# Nanobody mutations against a Prevotellaceae lipoprotein

Target, a lipoprotein from Prevotellaceae (possibly a single domain): MKKLLMILTCCMTLALTACHQDNDDYITLATIQLDGGSDVTIERVQAMAHITNLNTKHVVSTADFTGDQVQIELLRGAYQVSIEGVLSYTDQTGNKHIRSFRAVSDYVELVGTGTSKATINIIYLD

Starting nanobody: QVQLVESGGGLVQPGRSLRLSCAASGYDKLFRFLAWYRQAPGKQRELVASISRRGNADYADSVKGRFTISRDNGKNTVYLQMNSLKPEDTAVYYCNVVNQSYWGQGTQVTVSS

The two are predicted to dock like this:
């Protein structure tokens, strides 16, 4: 009777808590950072990031860059990241440049509890 | 539209502490992640700390062990306790509700001897 009551109470509590989770236990805050090289200060990015889960094939897209970074909520997992667009930077002499670019990684692990980070090298298209 | 109001910045000596606050409003929902960012002069804005609505916190390596992020879910308010401040922590500090491209004015933190 005690063991059955404990099991029932535990199942109801676990079921209510587990069933009403909003994926928080499986969600990471991913930071995806562009790397333009040591002598480049990226100032603005106008680009679209396509972030493909390698297991589910689900694609999440975002353009909400803050400087050379974007933050996006993702399921923890392995991803392919593809970014294309236009960026501006200042070189070492203080001259400003606007260039078309892409940044692609075929495999990144975004599995951190809380936040995850991936850095992707820029390739200029012009 | 989300509104972000940062406060608590100031001028302090190295080794001292500050506590930043940020109220996030404009939606009547509990945001999944709240975060602090900072931007030093001549540098890009960087993520400093994030916290999930369950209280799971994460930190940039440069502040780990010195800064503590916390949140009050009833107020959609995020805090940053900054201990053992160093001159390299000098920056404008911003909060954000992740995936939000709108930024407030921030709060200036200056650590100088």
């Amino acid at each position: 009777m005690k063991k059955l009551l404990m099991i029932l109470t535990c199942c109801m509590t676990l079921a209510l808590t587990a069933c009403h989770q909003d994926n928080d236990d499986y969600i990471t805050l991913a930071t995806i950072q562009l790397d333009g090289g040591s002598d480049v200060t990226i100032e603005r990015v106008q680009a679209m990031a396509h972030i493909t889960n390698l297991n589910t094939k689900h694609v999440v897209s975002t353009a909400d860059f803050t400087g050379d970074q974007v933050q996006i909520e993702l399921l923890r997992g392995a991803y392919q990241v593809s970014i294309e667009g236009v960026l501006s930077y200042t070189d070492q002499t203080g001259n400003k440049h606007i260039r078309s670019f892409r940044a692609v990684s075929d495999y990144v692990e975004l599995v951190g509890t809380g936040t995850s980070k991936a850095t992707i090298n820029i390739i200029y298209l012009d | 539209q989300v509104q972000l109001v940062e406060s608590g910045g100031g001028l302090v000596q190295p080794g001292r502490s500050l506590r930043l606050s940020c109220a996030a409003s404009g939606y009547d929902k509990l945001f999944r992640f709240l975060a602090w960012y900072r931007q030093a002069p001549g540098k890009q804005r960087e993520l400093v700390a994030s916290i999930s609505r369950r209280g799971n916190a994460d930190y940039a390596d440069s502040v780990k062990g010195r800064f503590t992020i916390s949140r009050d879910n009833g107020k959609n308010t995020v805090y940053l306790q900054m201990n053992s401040l160093k001159p390299e922590d000098t920056a404008v500090y911003y909060c954000n509700v992740v995936n939000q491209s709108y930024w407030g004015q921030g709060t200036q933190v200056t650590v100088s001897s």

All structures and binding effects here are computed predictions, not experimental measurements.

## R32Q/R54Y/D58N/V98Y

For R32Q/R54Y/D58N/V98Y, the predicted binding verdict is strongly unfavorable against the starting nanobody, which remains the parent sequence. In the parent, binder R32 forms salt bridges with target D24 and E73, and binder R54 with target D25. Binder D58 rests on target T115, and binder V98 on target L29 and Q71. The variant cannot be placed reliably, so lost charge pairing is only a plausible cause.

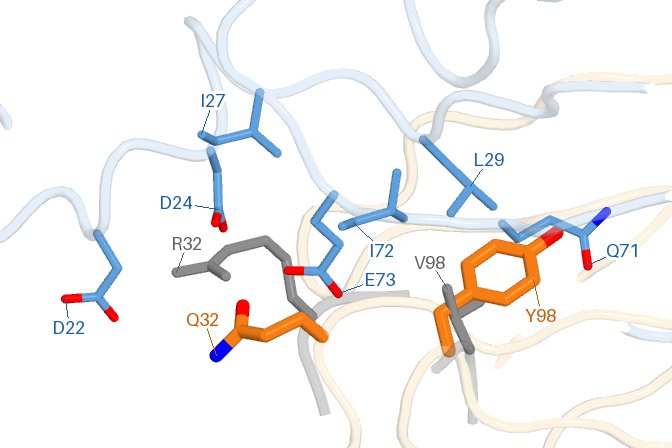
R32Q and V98Y overlaid on the parent's pose, with old side chains gray, new ones orange and target residues, including D24, L29 and E73, blue. Throughout, dashed lines are the polar contacts of just the one model drawn; the text counts only contacts that most of the models share.

## S50E/S101R

With S50E/S101R, predicted affinity worsens sharply. In the parent, binder S50 grazes target L29 and T115, and binder S101 grazes target D64. Both become larger and charged, but no dependable binding geometry emerges to show which is poorly tolerated.

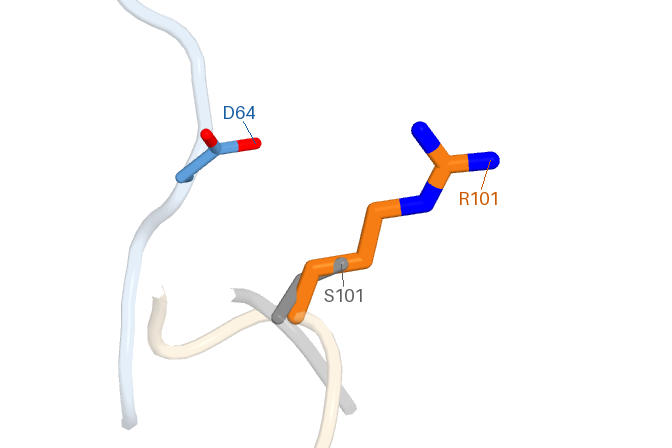
S101R overlaid on the parent's pose, near target D64.

## Q100K

The Q100K design is expected to bind about as strongly as the parent sequence and is not kept. Q100, in CDR3, has no lasting target contact, and lysine only brushes target D64. Elsewhere, binder R53 loses its salt bridge to target D22, with little net effect.

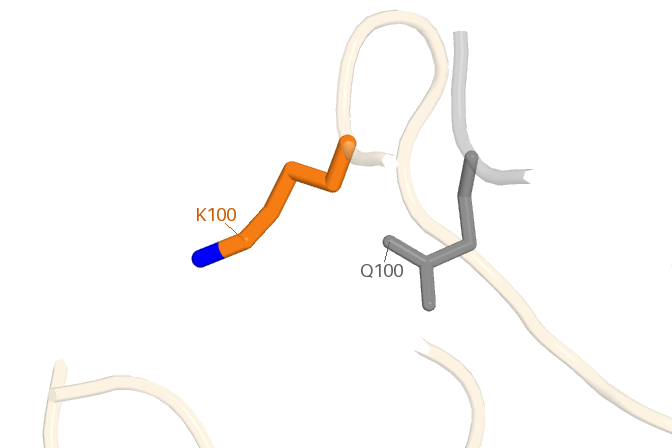
Q100K, with no target residue close enough to draw.

## R53I/R54T

Looking at R53I/R54T, the computed binding verdict is unfavorable. These CDR2 arginines face an acidic stretch, R53 pairing with target D22 and D24 and its neighbor with target D25. Neutral side chains cannot form those salt bridges, which probably explains the loss, although the variant's placement is uncertain.

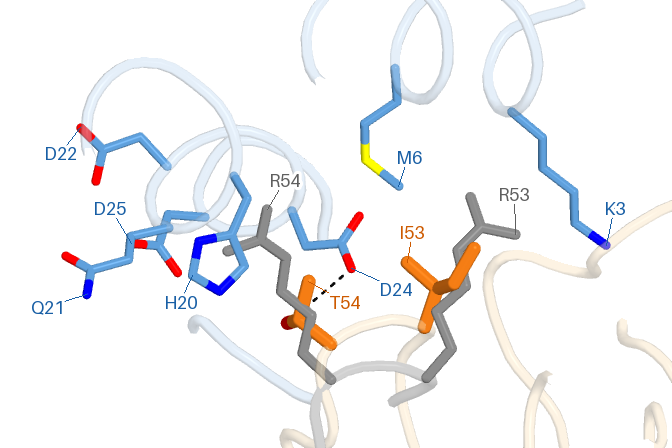
R53I and R54T with target residues including D22, D24 and D25.

## N56E

With N56E, predicted affinity improves, and this design becomes the parent sequence. In CDR2, asparagine only skims target T113, whereas glutamate lies against target G114. The longer side chain may reach this target loop more easily; no new salt bridge appears.

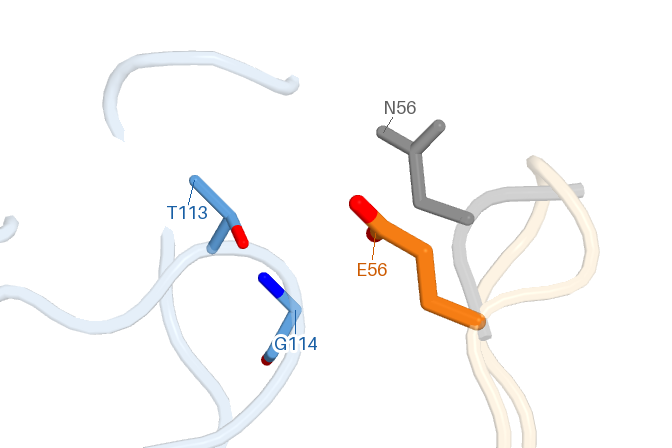
N56E beside target T113 and G114.

## K29G/L34M/S50N/V98P

The K29G/L34M/S50N/V98P design is predicted to bind more strongly than the parent sequence, and all four mutations carry forward. Where serine made only glancing contact, binder N50 sits against target L29 and hydrogen-bonds to target Q71. Binder P98 keeps valine's contacts with target L29 and Q71 and may stiffen CDR3.

CDR1 positions 29 and 34 have no stable target contact before or after, though nearby R32 gains packing against target D24. The new hydrogen bond is a plausible contributor, but no mutation is isolated here.

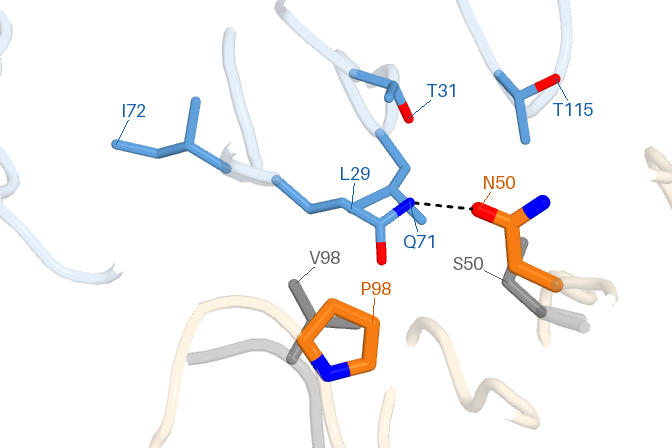
S50N and V98P with target residues including L29, Q71 and T115.

## N50S/E56D

For N50S/E56D, the modelled binding verdict is unfavorable. Returning binder position 50 to serine removes the hydrogen bond to target Q71 and loosens contact with target L29. Binder D56 meets target T113 and G114 as glutamate does in the parent, which suggests that position 50 matters more. Binder R32 and R54 also lose packing against target D24, while binder Q44 gains a hydrogen bond to the backbone of target D68.

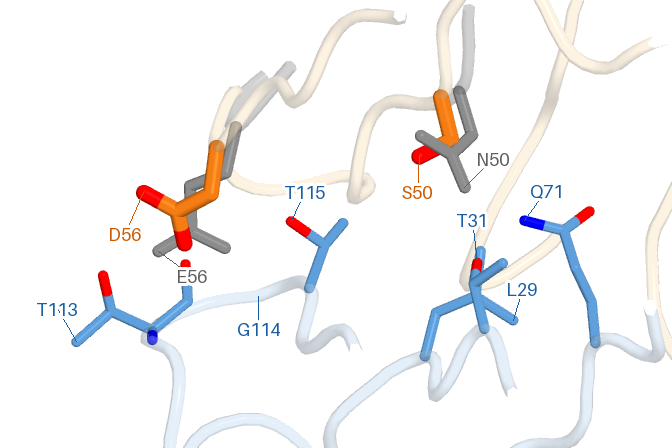
N50S and E56D with target residues including L29, Q71, T113 and G114.

## N50R/E56D/D58E/P98Y

With N50R/E56D/D58E/P98Y, computed affinity falls steeply. The parent's N50 and P98 both contact target L29 and Q71, while its E56 and D58 lie along the target's T113–T115 loop. Arginine and tyrosine may crowd the first of these sites, but there is no trustworthy model of the complex to confirm it.

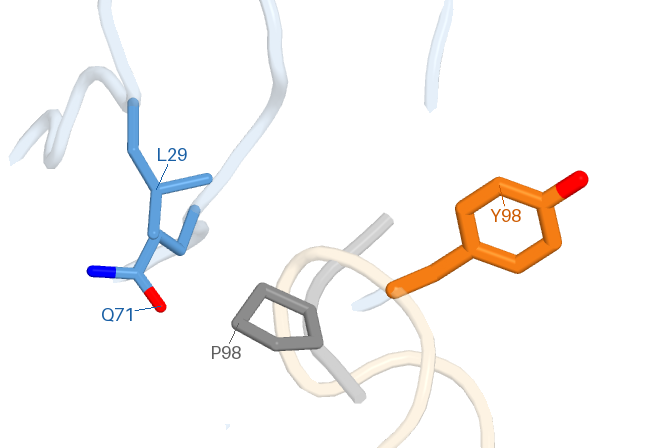
P98Y beside target L29 and Q71.

## R32K/P98D

The R32K/P98D design is expected to bind much less strongly than the parent sequence, and its position on the target is unresolved. Lysine keeps the charge of binder R32 but may not span target D24 and E73 as arginine's broad tip does. Aspartate puts a charge where binder P98 meets hydrophobic target L29, which could also be costly.

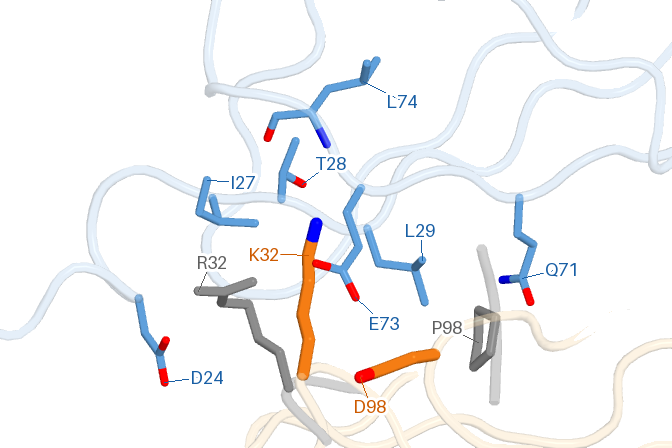
R32K and P98D overlaid on the parent's pose, near target D24, L29, Q71 and E73.

## R53N/R54K

Looking at R53N/R54K, the predicted binding verdict is unfavorable. Binder position 53 trades its salt bridge with target D24 for a hydrogen bond. Binder K54 still pairs with target D25 but lacks arginine's packing against target D24 and D25. Both charge and side-chain shape may count on this acidic helix.

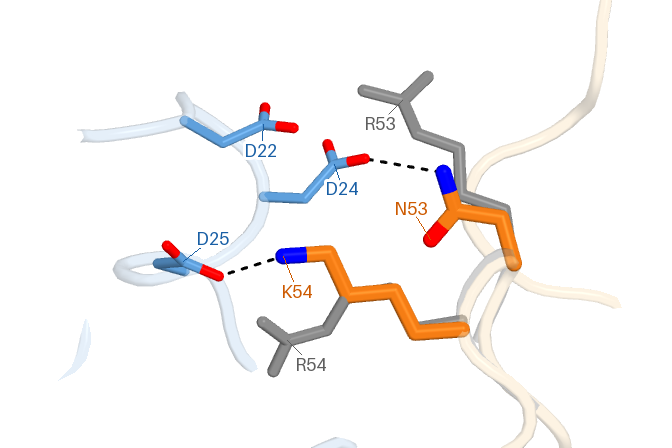
R53N and R54K beside target D22, D24 and D25.

## F33M/N99Y

With F33M/N99Y, predicted affinity worsens greatly. In the parent, the ring of CDR1 residue F33 lies across target I27, T28, L29, E73 and G114, and binder N99 leans on target I72. Flexible methionine may cover the ring's site poorly, or tyrosine may be too bulky. The modelled complex is too uncertain to tell.

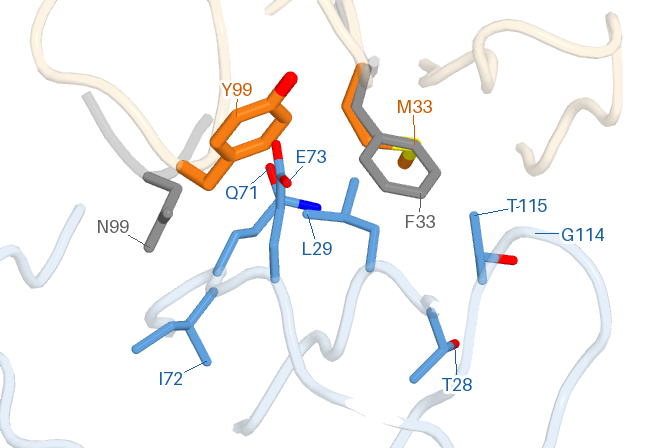
F33M and N99Y overlaid on the parent's pose, near target T28, L29, I72 and E73.

## R53Y

The R53Y design is predicted to bind far less strongly than the parent sequence. Tyrosine still touches target D24 but cannot form arginine's salt bridge, and binder R54 loses its packing against the same aspartate. This single mutation supports the inference that position 53 needs a positive charge, consistent with the designs containing R53I and R53N.

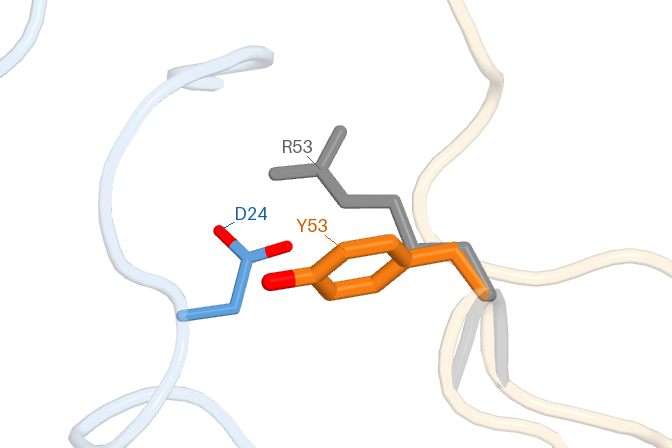
R53Y beside target D24, with the parent overlaid on the new pose.

## N50L

For N50L, the computed binding verdict is strongly unfavorable, and no reliable placement emerges. Leucine is close to asparagine in size and might seem a natural partner for target L29, but it cannot hydrogen-bond to target Q71. The site appears to need a well-positioned polar group.

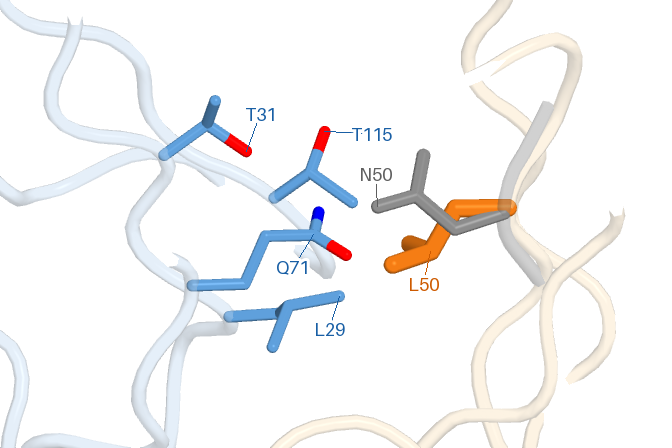
N50L overlaid on the parent's pose, near target L29, T31, Q71 and T115.

## N99G/S101G

With N99G/S101G, predicted affinity improves greatly, and this design becomes the parent sequence. Binder position 99 gives up its packing against target I72 and now only grazes target D64 and Q71. Binder position 101 stays in faint contact with target D64. These contacts do not explain the gain. Glycine may relieve strain or crowding in CDR3.

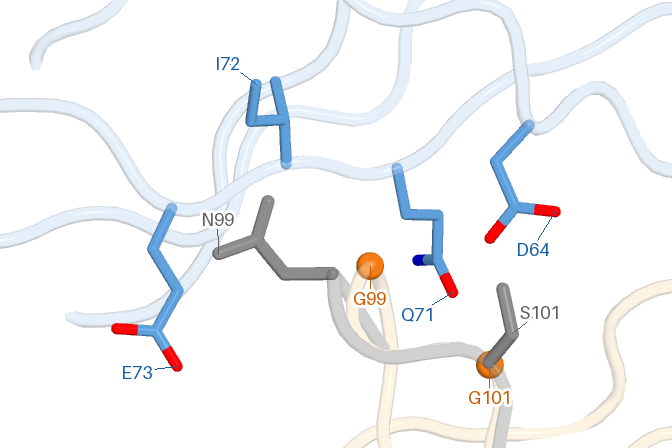
N99G and S101G near target D64, Q71, I72 and E73.

## R54Y/G99N

The R54Y/G99N design is expected to bind much more weakly than the parent sequence. Binder Y54 only brushes target D24 and D25, losing the salt bridge to the latter. Binder N99 regains contact with target I72, and binder E56 adds a hydrogen bond to the backbone of target G114. Losing the arginine, the glycine or both apparently outweighs these additions.

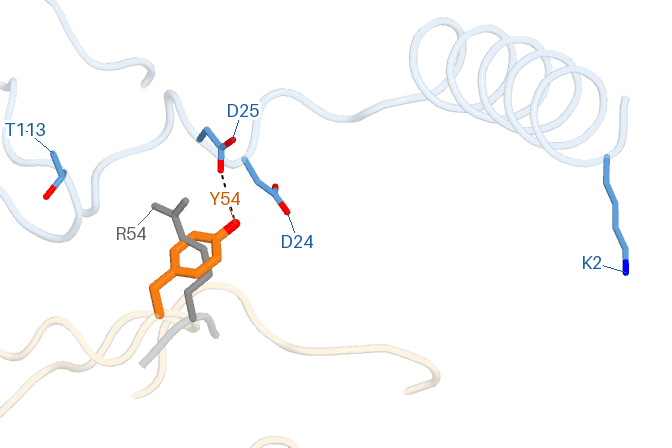
R54Y with target K2, D24, D25 and T113.

## N50S/E56N/P98V/G101S

Looking at N50S/E56N/P98V/G101S, the modelled binding verdict is strongly unfavorable. Each mutation restores a starting residue, at positions that in the parent face target L29, D64, Q71, G114 and T115. The variant has no well-defined binding mode. The parent's residues seem valuable as a group, but their shares cannot be separated.

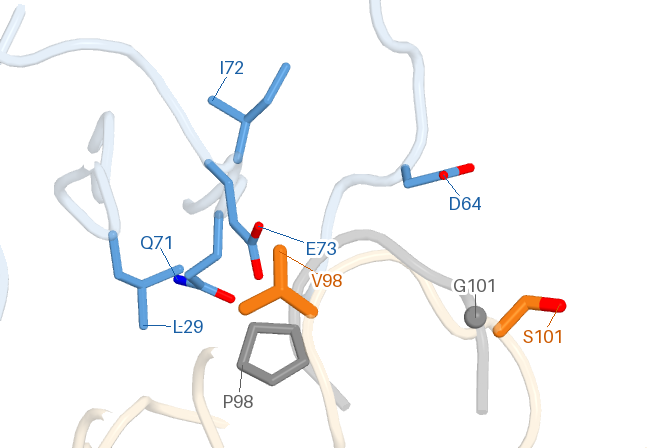
P98V and G101S with target residues including L29, D64 and Q71.

## F33A/N50Q

With F33A/N50Q, computed affinity drops sharply. Binder A33 still touches target L29 and E73, hydrogen-bonding to the latter through its backbone, but loses target I27, T28 and G114. Binder Q50 keeps contact with target L29 but not the hydrogen bond to target Q71.

The nanobody also shifts: its R32 loses the salt bridge to target D24 and packing against target I27, and its R53 gains a salt bridge to target E73. The aromatic ring, the shorter amide or both may hold the interface in register.

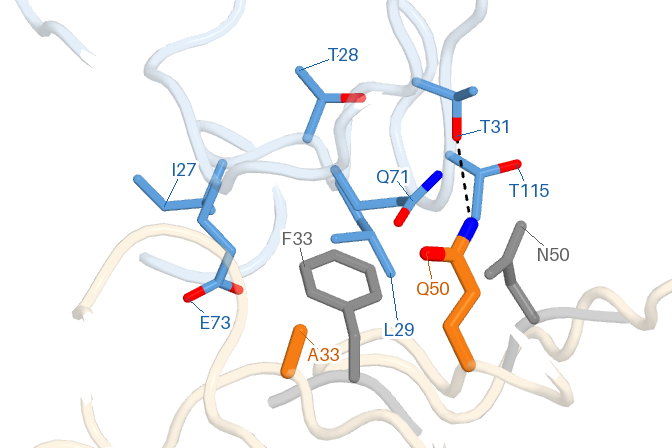
F33A and N50Q with target residues including I27, T28, L29, Q71 and E73.

## P98K/G101H

The P98K/G101H design is predicted to bind far less strongly than the parent sequence. In the parent, compact P98 sits against target L29 and Q71, and binder G101 just reaches target D64. Added bulk or charge may disturb this fit, although the variant cannot be positioned with confidence.

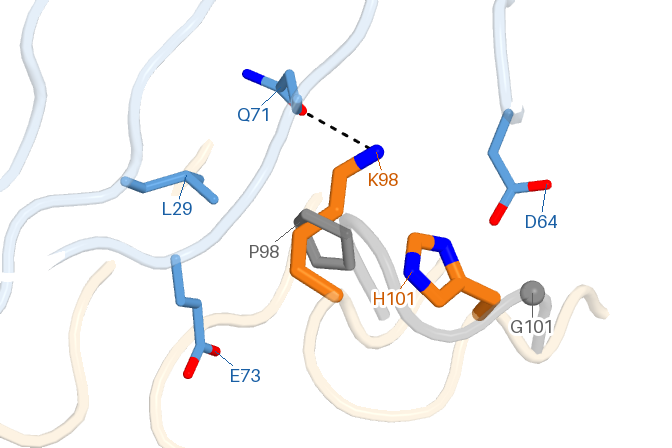
P98K and G101H with target L29, D64, Q71 and E73.

## K29G/L34M/S50N/N56E/V98P/N99G/S101G

The best design overall carries K29G/L34M/S50N/N56E/V98P/N99G/S101G. It is predicted to bind far better than the starting nanobody, with a confidently modelled interface.

Final sequence: QVQLVESGGGLVQPGRSLRLSCAASGYDGLFRFMAWYRQAPGKQRELVANISRRGEADYADSVKGRFTISRDNGKNTVYLQMNSLKPEDTAVYYCNVPGQGYWGQGTQVTVSS

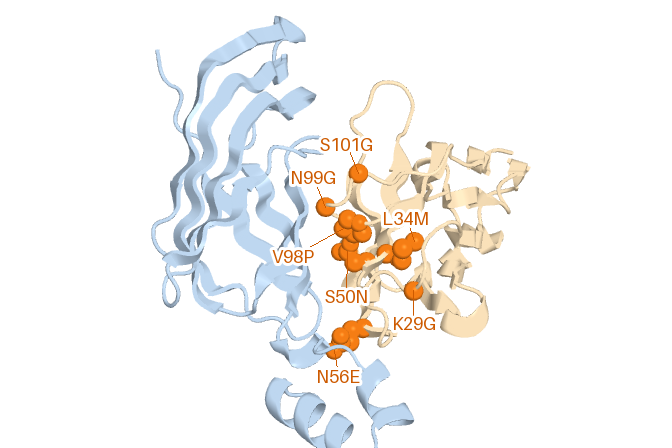
The final complex, with the target pale blue, the binder pale orange and side chains that differ from the start as orange spheres.

## What the target wants from a binder

The predictions favor arginines at binder positions 32, 53 and 54, facing acidic target D22, D24, D25 and E73. Around target L29 and Q71, they favor the binder's aromatic F33, short polar N50 and compact P98, supported by framework Y37 and L47. Binder E56 and D58 cover target G114 and T115, and glycines are favored as a pair at CDR3 positions 99 and 101.

The predictions disfavor replacing those arginines, removing the ring at binder position 33, losing the hydrogen bond from position 50, or adding bulk or charge at 98. Single mutations support the preferences at 50, 53 and 56; the others are inferred from combined mutations and modelled contacts.